# Fitting a nanobody to a helical surface

How can a binder cover exposed hydrocarbon side chains without stranding the polar groups beside them? That is the problem posed by this largely helical site on the homeodomain phBC6A51-type domain-containing protein from Lysinibacillus. All structures and outcomes here are model predictions, not experimental findings.

Target: MIYEKRFYKAYLVPDTEKARLMRELKGHEAKVTTIILLAQNDGYLTQEQVAQLVGVTRMTLYRWRHYDYVYQYELERQYDLMSEHYSREFRRSSRRKLSAESIMSDYDNVMMMMGLT

Starting nanobody: QVQLQESGGGLVQAGESLRLSCAASGGTSSLFVMGWFRQAPGKEREFVASIILSIGLTYAMDFVKGRFTISRDNSKNTLYLQMNSLKPEDTAVYYCAAMSSVGNMKSPSSYDYWGQGTQVTVSS

Structure prediction before any mutation:
């Protein structure tokens, strides 16, 4: 079975949202970068790889995710934004593609989750 | 094989601007990050800025924030570095680099592909 890890497609974080994150996280670019990476990452990167990209330890990232209230709040908001964006893209695609391919795509996702080819 | 070609370097006066370009060719679909480094005489290569290609997310050092902007042309596999308000301390050879396996964006050792470099000289 092949399960391809991916980022959510066609979503670009607007410059205004990046600027807002930078303000809320007091200019801490590594925190902002990891928030955006984690929110858009659909199994493509491990926690260690996310930490590696910005030059921090896995433990530092763990501490941000579990003990930094602002970090947690902003990460949750980004998950919500990604979920909303993905839902809109899925609905658009599904309306065009009421076919065996659409059904097989959902079926393939379930089969991948259960570890079947 | 991925090849990187920088251009746009030169001699400018303090306060002026330059835009560096980096054209990527070859198997560029394998690239994960592209970035810019610089090396002043007698110093180690220093990370300037990078972009994670799949999501367009940029990352930059504090010393360049507000002055340098990294960007790309989505259609051409071309990376840019817009450098404004240049200072003599920005004098260096600027290198384009690319990473195909995940590593520390600030570490030169994480980058698999390098251009030849382009000289930027800022006079006072």
């Amino acid at each position: 079975m092949i399960y391809e890890k991916r980022f959510y497609k066609a979503y670009l974080v607007p410059d205004t949202e990046k600027a807002r994150l930078m303000r809320e996280l007091k200019g801490h670019e590594a925190k902002v970068t990891t928030i955006i990476l984690l929110a858009q990452n659909d199994g493509y990167l491990t926690q260690e790889q996310v930490a590696q990209l910005v030059g921090v330890t896995r433990m530092t990232l763990y501490r941000w995710r579990h003990y930094d209230y602002v970090y947690q709040y902003e990460l949750e908001r980004q998950y919500d934004l990604m979920s909303e964006h993905y839902s809109r893209e899925f609905r658009r695609s599904s309306r065009r593609k009421l076919s065996a391919e659409s059904i097989m795509s959902d079926y393939d996702n379930v089969m991948m989750m259960m570890g079947l080819t | 094989q991925v090849q990187l070609q920088e251009s746009g370097g030169g001699l400018v006066q303090a306060g002026e601007s330059l835009r560096l370009s980096c054209a990527a060719s070859g198997g560029t679909s394998s690239l994960f990050v592209m970035g810019w480094f610089r090396q002043a005489p007698g110093k180690e290569r220093e990370f300037v800025a990078s972009i994670i290609l799949s999501i367009g997310l940029t990352y930059a050092m504090d010393f360049v924030k507000g002055r340098f902007t990294i960007s790309r042309d989505n259609s051409k596999n071309t990376l840019y570095l817009q450098m404004n308000s240049l200072k003599p301390e920005d004098t260096a050879v600027y290198y384009c680099a690319a990473m195909s396996s995940v590593g520390n964006m600030k570490s030169p050792s994480s980058y698999d592909y390098w251009g030849q470099g382009t000289q930027v000289t800022v006079s006072s």

Numbering is sequential along each chain. Each round edits the binder's best design so far, the incumbent.

## Round 1

What follows from V to A at position 33, I to W at 52, Y to N at 59 and V to N at 102?

Result: The variant ranks far lower, with no reliable pose. Binder I52 had covered target L37, and binder Y59 target E29, T33 and V54. Bulk at 52 or lost ring surface at 59 may be responsible.

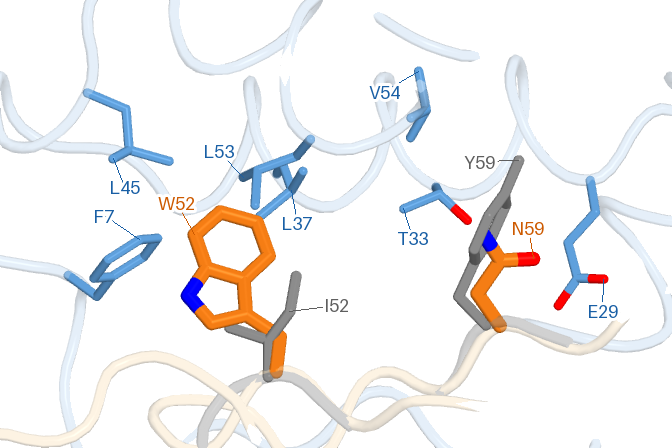
Edits at 59 and 52 near target T33 and L37, on the incumbent's pose, with old side chains gray, new ones orange and target residues blue. Here and below, any dashes link polar atoms that lie close in one sampled model; the description keeps to bonds found in a majority of the models.

## Round 2

How about F to H at position 32, S to G at 54, L to Q at 57 and V to D at 102?

Result: Predicted binding is far worse, and placement is uncertain. Binder F32 had rested on target Y44, L45 and L53, and binder V102 on target Q49 and L53. Polar replacements plausibly suit those leucines poorly.

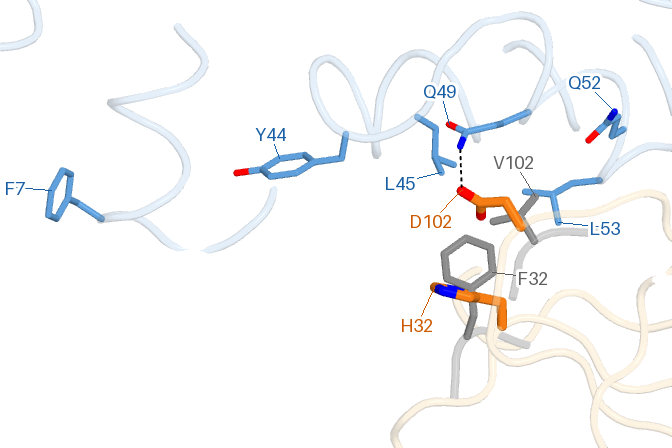
Edits at 102 and 32 near target Y44, L45 and L53.

## Round 3

What about F to Q at position 32 with V to H at 102?

Result: The modelled interface deteriorates sharply, leaving no dependable pose. The same hydrophobic binder positions turn polar, suggesting that at least one needs its nonpolar surface.

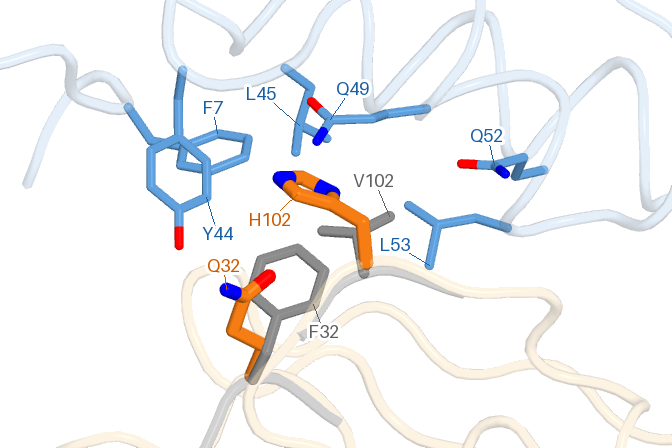
Edits at 102 and 32 near target L45 and L53, on the incumbent's pose.

## Round 4

What comes of I to L at position 55, Y to V at 59, N to V at 104 and M to I at 105?

Result: These edits are expected to hurt greatly, and docking is uncertain. Binder I55 had touched target F7, while binder M105 had hydrogen-bonded backbone to backbone with target L53. Hydrophobic replacements alone apparently do not ensure a fit.

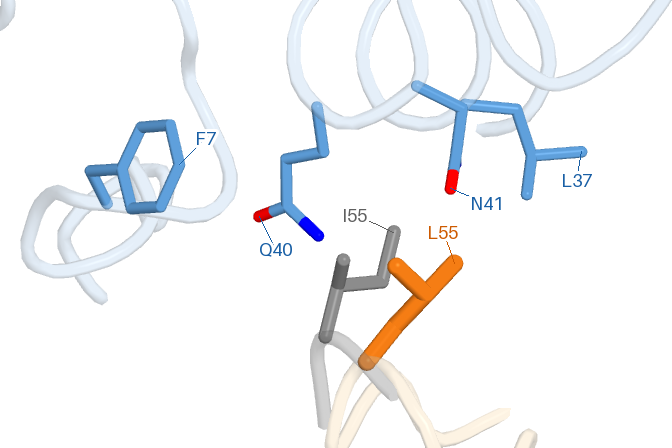
I to L at 55 near target F7, L37 and Q40.

## Round 5

How does the binder take I to M at position 55, Y to D at 59, G to R at 103 and M to I at 105?

Result: It ranks far lower and finds no convincing pose. Binder D59 would put negative charge where tyrosine met target E29, one possible cause among several.

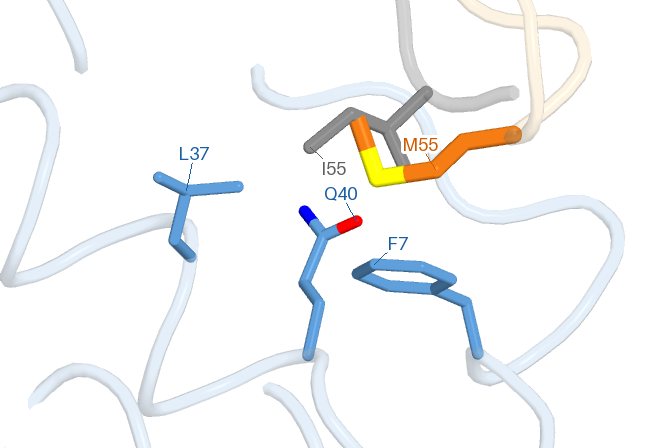
I to M at 55 near target F7 and L37, on the incumbent's pose.

## Round 6

What do V to L at position 102 and M to F at 105, both in CDR3, do?

Result: The pair is predicted to bind far worse, without a trustworthy pose. Both original side chains lay against target L53, so enlarging them together may crowd it.

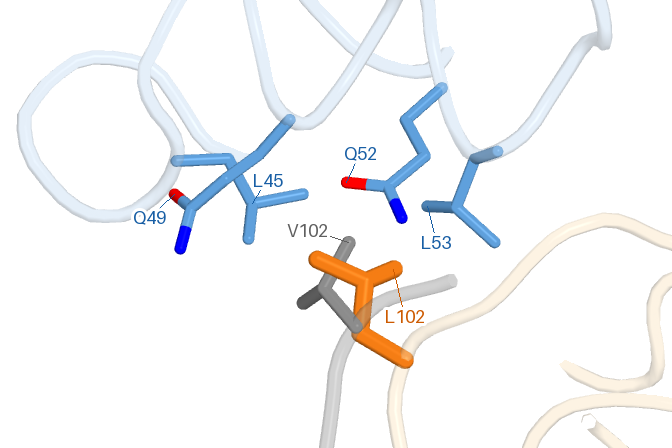
V to L at 102 near target Q49 and L53.

## Round 7

What about L to M at position 57 with M to F at 105?

Result: The modelled interface improves, making this the incumbent. In a shifted pose, binder F105 keeps the backbone bond to target L53 and extends its packing to target V54. Binder M57 retains target K18 and I36 but leaves T33. Phenylalanine at 105 therefore cannot by itself explain round 6.

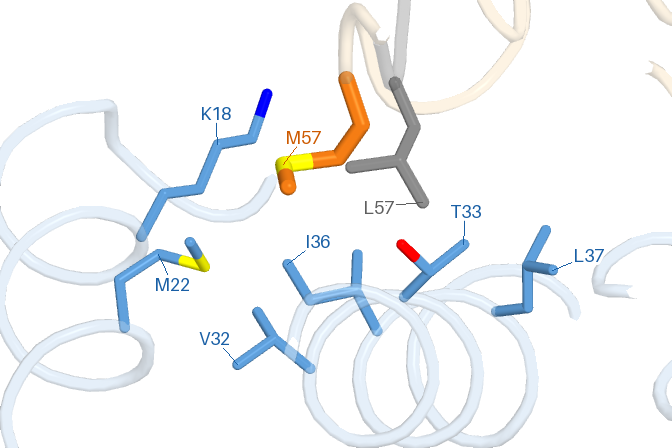
L to M at 57 near target K18, T33 and I36.

## Round 8

What follows from F to R at position 32, S to G at 54, I to F at 55 and Y to W at 59?

Result: The variant ranks far lower. The pose moves, and binder R32 only grazes the target where phenylalanine covered Y44 and L45. Hydrogen bonds from binder 54, 55 and 59 to target Q40, K18 and T33, respectively, disappear. The new rings pack elsewhere, apparently without compensating.

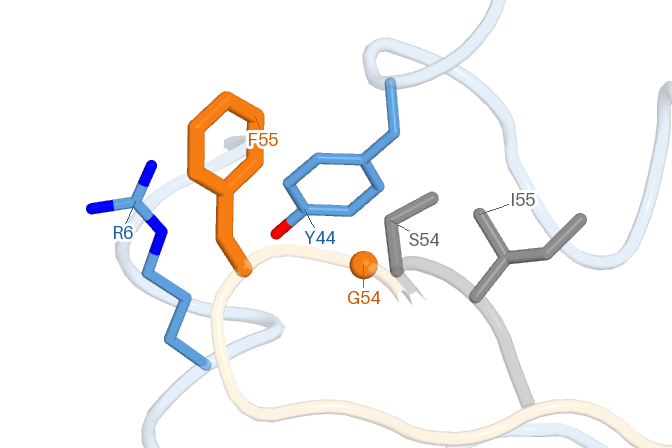
Edits at 55 and 54 near target R6 and Y44, with the old binder overlaid on the new pose.

## Round 9

How do I to V at position 52, S to Q at 54, G to D at 56 and M to Y at 57 fare?

Result: This CDR2 set is predicted to bind better and is carried forward. Binder Y57 spreads over target T33, I36 and L37, a plausible bed for a ring, and binder Q54 meets target Y44. Binder I55 switches its backbone bond from target K18 to Q40. Binder V52 and D56 make only glancing contact.

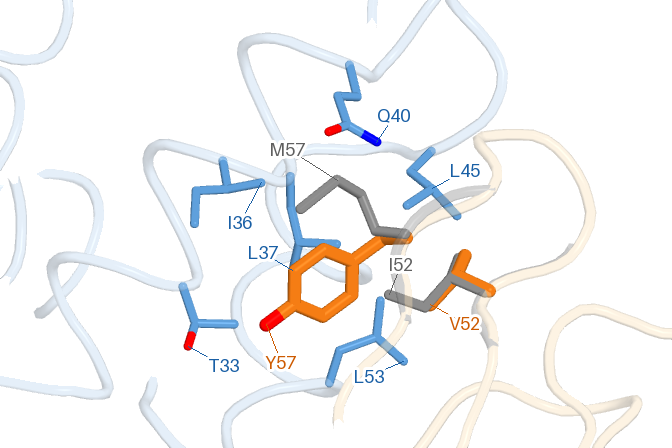
Edits at 57 and 52 near target I36 and L37, with the old binder overlaid on the new pose.

## Round 10

What about G to K at position 103 with F to V at 105?

Result: The modelled interface deteriorates greatly, in a different pose. Binder V105 loses target T33, and its backbone bond moves from target L53 to Q52. Valine may be too short, though binder K103, which merely brushes the target, could share responsibility.

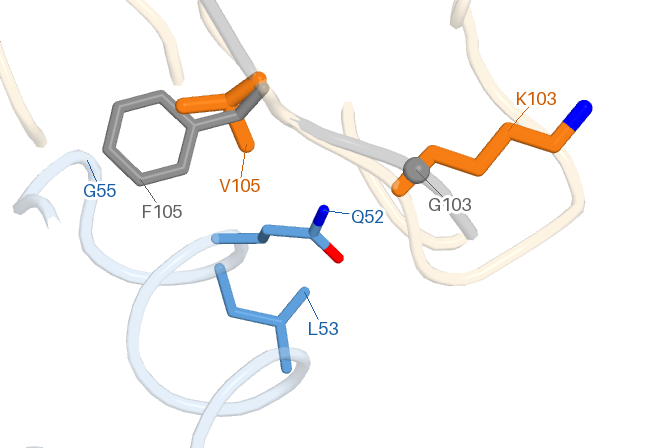
Edits at 105 and 103 near target Q52 and L53, with the old binder overlaid on the new pose.

## Round 11

What comes of F to I at position 32, in CDR1, and Y to V at 57?

Result: The pair ranks higher and becomes the incumbent. Binder 32 trades target L45 for Y44. Binder V57 keeps target I36 and L37 and exchanges T33 for Q40, while binder D56 gains a backbone hydrogen bond to target Q40. The smaller side chain may let CDR2 settle closer.

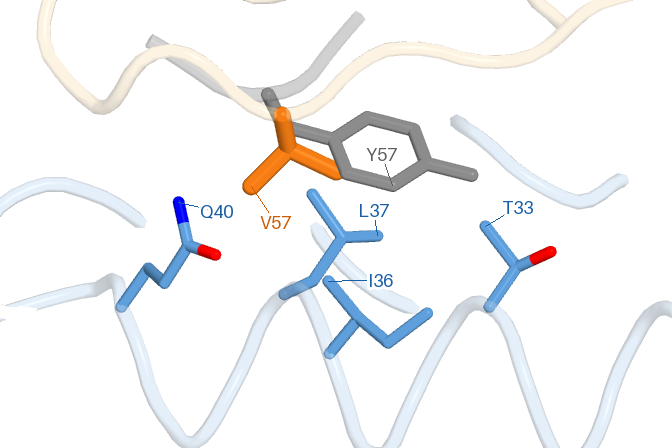
Y to V at 57 near target I36, L37 and Q40.

## Round 12

How about D to E at position 56, V to A at 102, N to P at 104 and F to W at 105?

Result: Predicted binding is far worse, with no credible pose. Binder N104 had bonded backbone to backbone with target Q52. Proline lacks an amide hydrogen and could disrupt that arrangement, while tryptophan may overfill the space at 105.

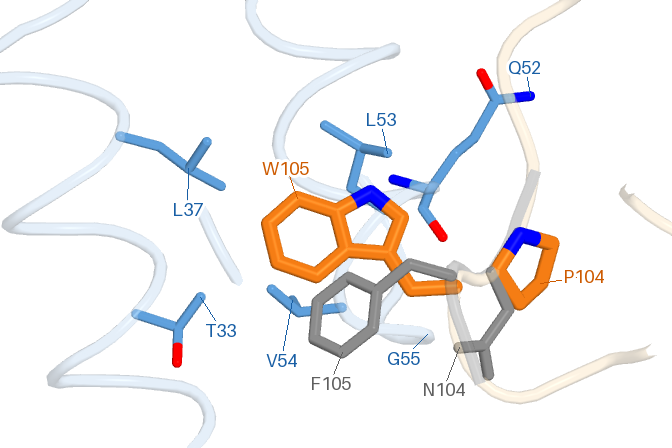
Edits at 105 and 104 near target Q52 and L53, on the incumbent's pose.

## Round 13

What do I to L at position 55 and F to Y at 105 do?

Result: They are expected to hurt badly. Binder L55 shifts its packing from target Q40 toward L45, binder Y105 leaves target T33, and binder D56 loses its bond to target Q40. These modest changes do not fully explain so large a drop.

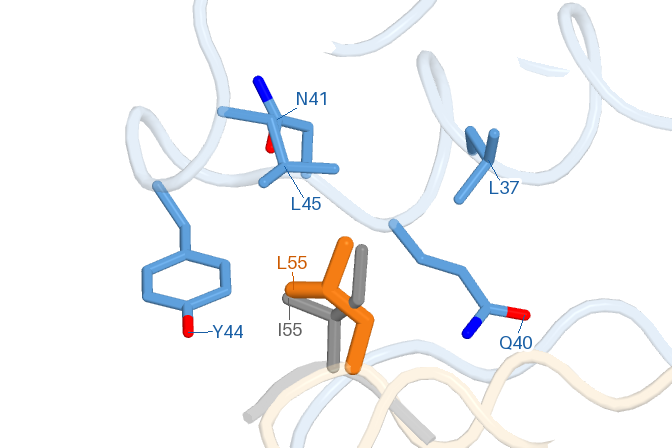
I to L at 55 near target Q40, Y44 and L45.

## Round 14

What follows from V to L at position 57, S to A at 100, V to I at 102 and F to M at 105?

Result: The design ranks lower. Binder L57 holds target I36 and L37, but it and binder D56 lose their contacts with target Q40. Binder I102 adds target Q52, while binder M105 gives up target T33 and V54. Position 100 makes no lasting contact before or after.

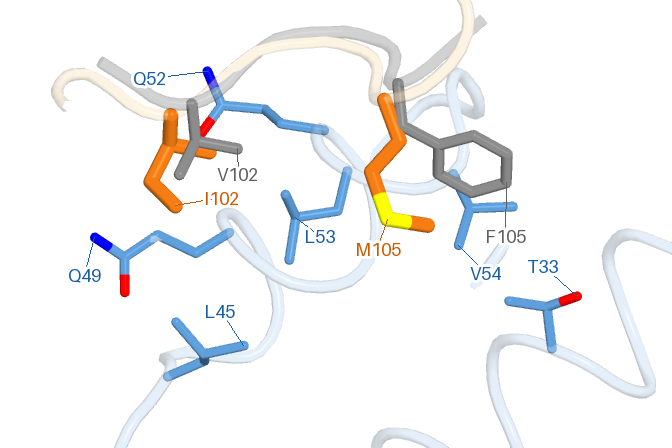
Edits at 102 and 105 near target Q52, L53 and V54.

## Round 15

What about I to H at position 55, D to N at 56, Y to L at 59 and G to A at 103?

Result: The modelled interface deteriorates markedly. The pose shifts, and binder 55 and 56 lose their bonds to target Q40. Binder L59, unable to hydrogen-bond through its side chain, leaves target E29 for I36 and L37, apparently displacing binder V57.

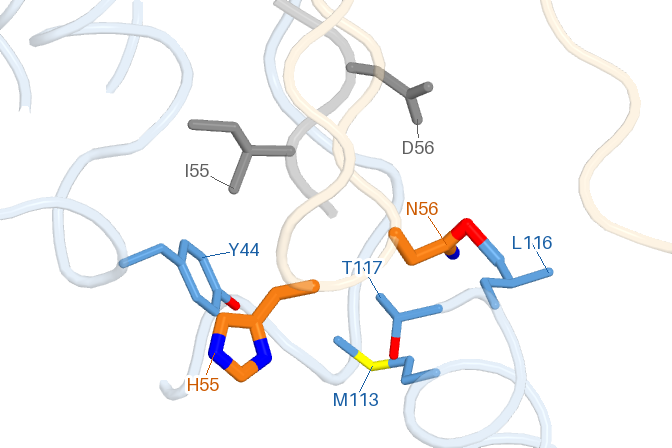
Edits at 55 and 56 near target Y44 and L116, with the old binder overlaid on the new pose.

## Round 16

How do Q to R at position 54, V to L at 57, N to P at 104 and F to M at 105 fare?

Result: The variant is predicted to bind far worse. Binder R54 gains a salt bridge to target D42, but binder P104 loses the backbone bond to target Q52, and binder I55 and D56 lose theirs to target Q40. The charge pair seems a poor trade.

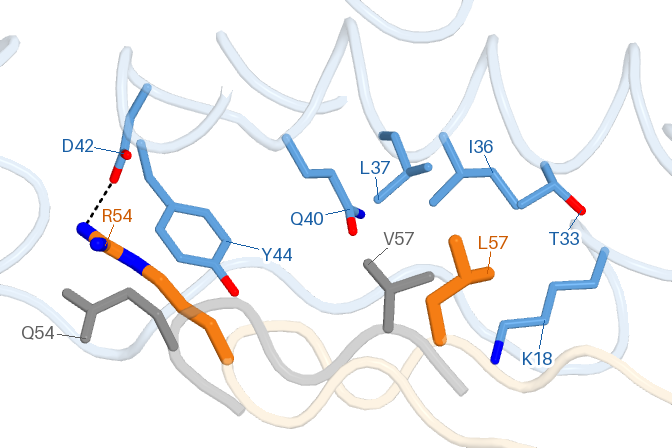
Edits at 57 and 54 near target I36, Q40 and D42.

## Round 17

What do V to I at position 102 and F to M at 105 do alone?

Result: The ranking is essentially unchanged, and the incumbent stays. Binder I102 reaches target Q52, perhaps offsetting the packing on target T33 and V54 that binder M105 gives up. Round 14's decline thus points to L57 or A100, more plausibly L57, which touches the target.

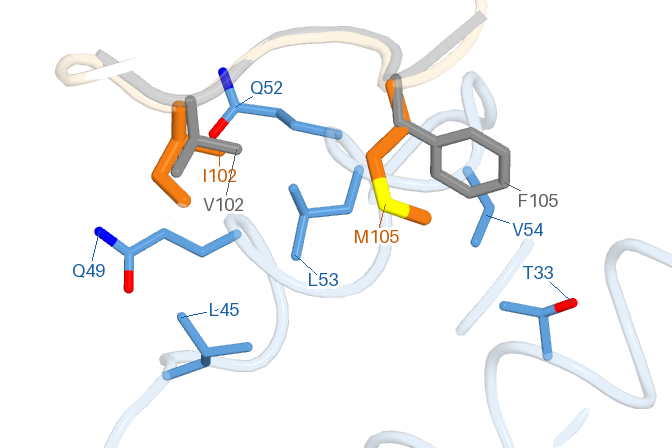
Edits at 102 and 105 near target T33, Q52 and L53.

## What the predictions favor

The best design, from round 11, ranks far above the start and has a confidently predicted interface.

Final nanobody: QVQLQESGGGLVQAGESLRLSCAASGGTSSLIVMGWFRQAPGKEREFVASIVLQIDVTYAMDFVKGRFTISRDNSKNTLYLQMNSLKPEDTAVYYCAAMSSVGNFKSPSSYDYWGQGTQVTVSS

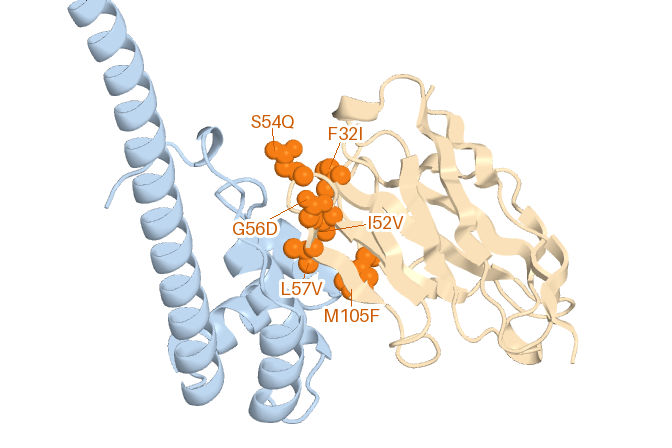
The final complex, target pale blue and binder pale orange, with side chains that differ from the start as orange spheres.

The predictions favor hydrophobic side chains of moderate size: binder I32 on target Y44, binder V57 on target I36 and L37, and binder V or I at 102 with F or M at 105 around target L53. They also favor backbone hydrogen bonds, from binder I55 and D56 to target Q40 and from binder N104 and F105 to target Q52 and L53. Binder Q54 adds packing on target Y44, while binder Y59 and framework K65 give target E29 a hydrogen bond and a salt bridge.

The models argue against polar residues at binder 32 and 102, proline at 104, replacing Y59 or I55, and edits that pull CDR2 off target Q40. Because every round combines edits, these are patterns rather than verdicts on single residues.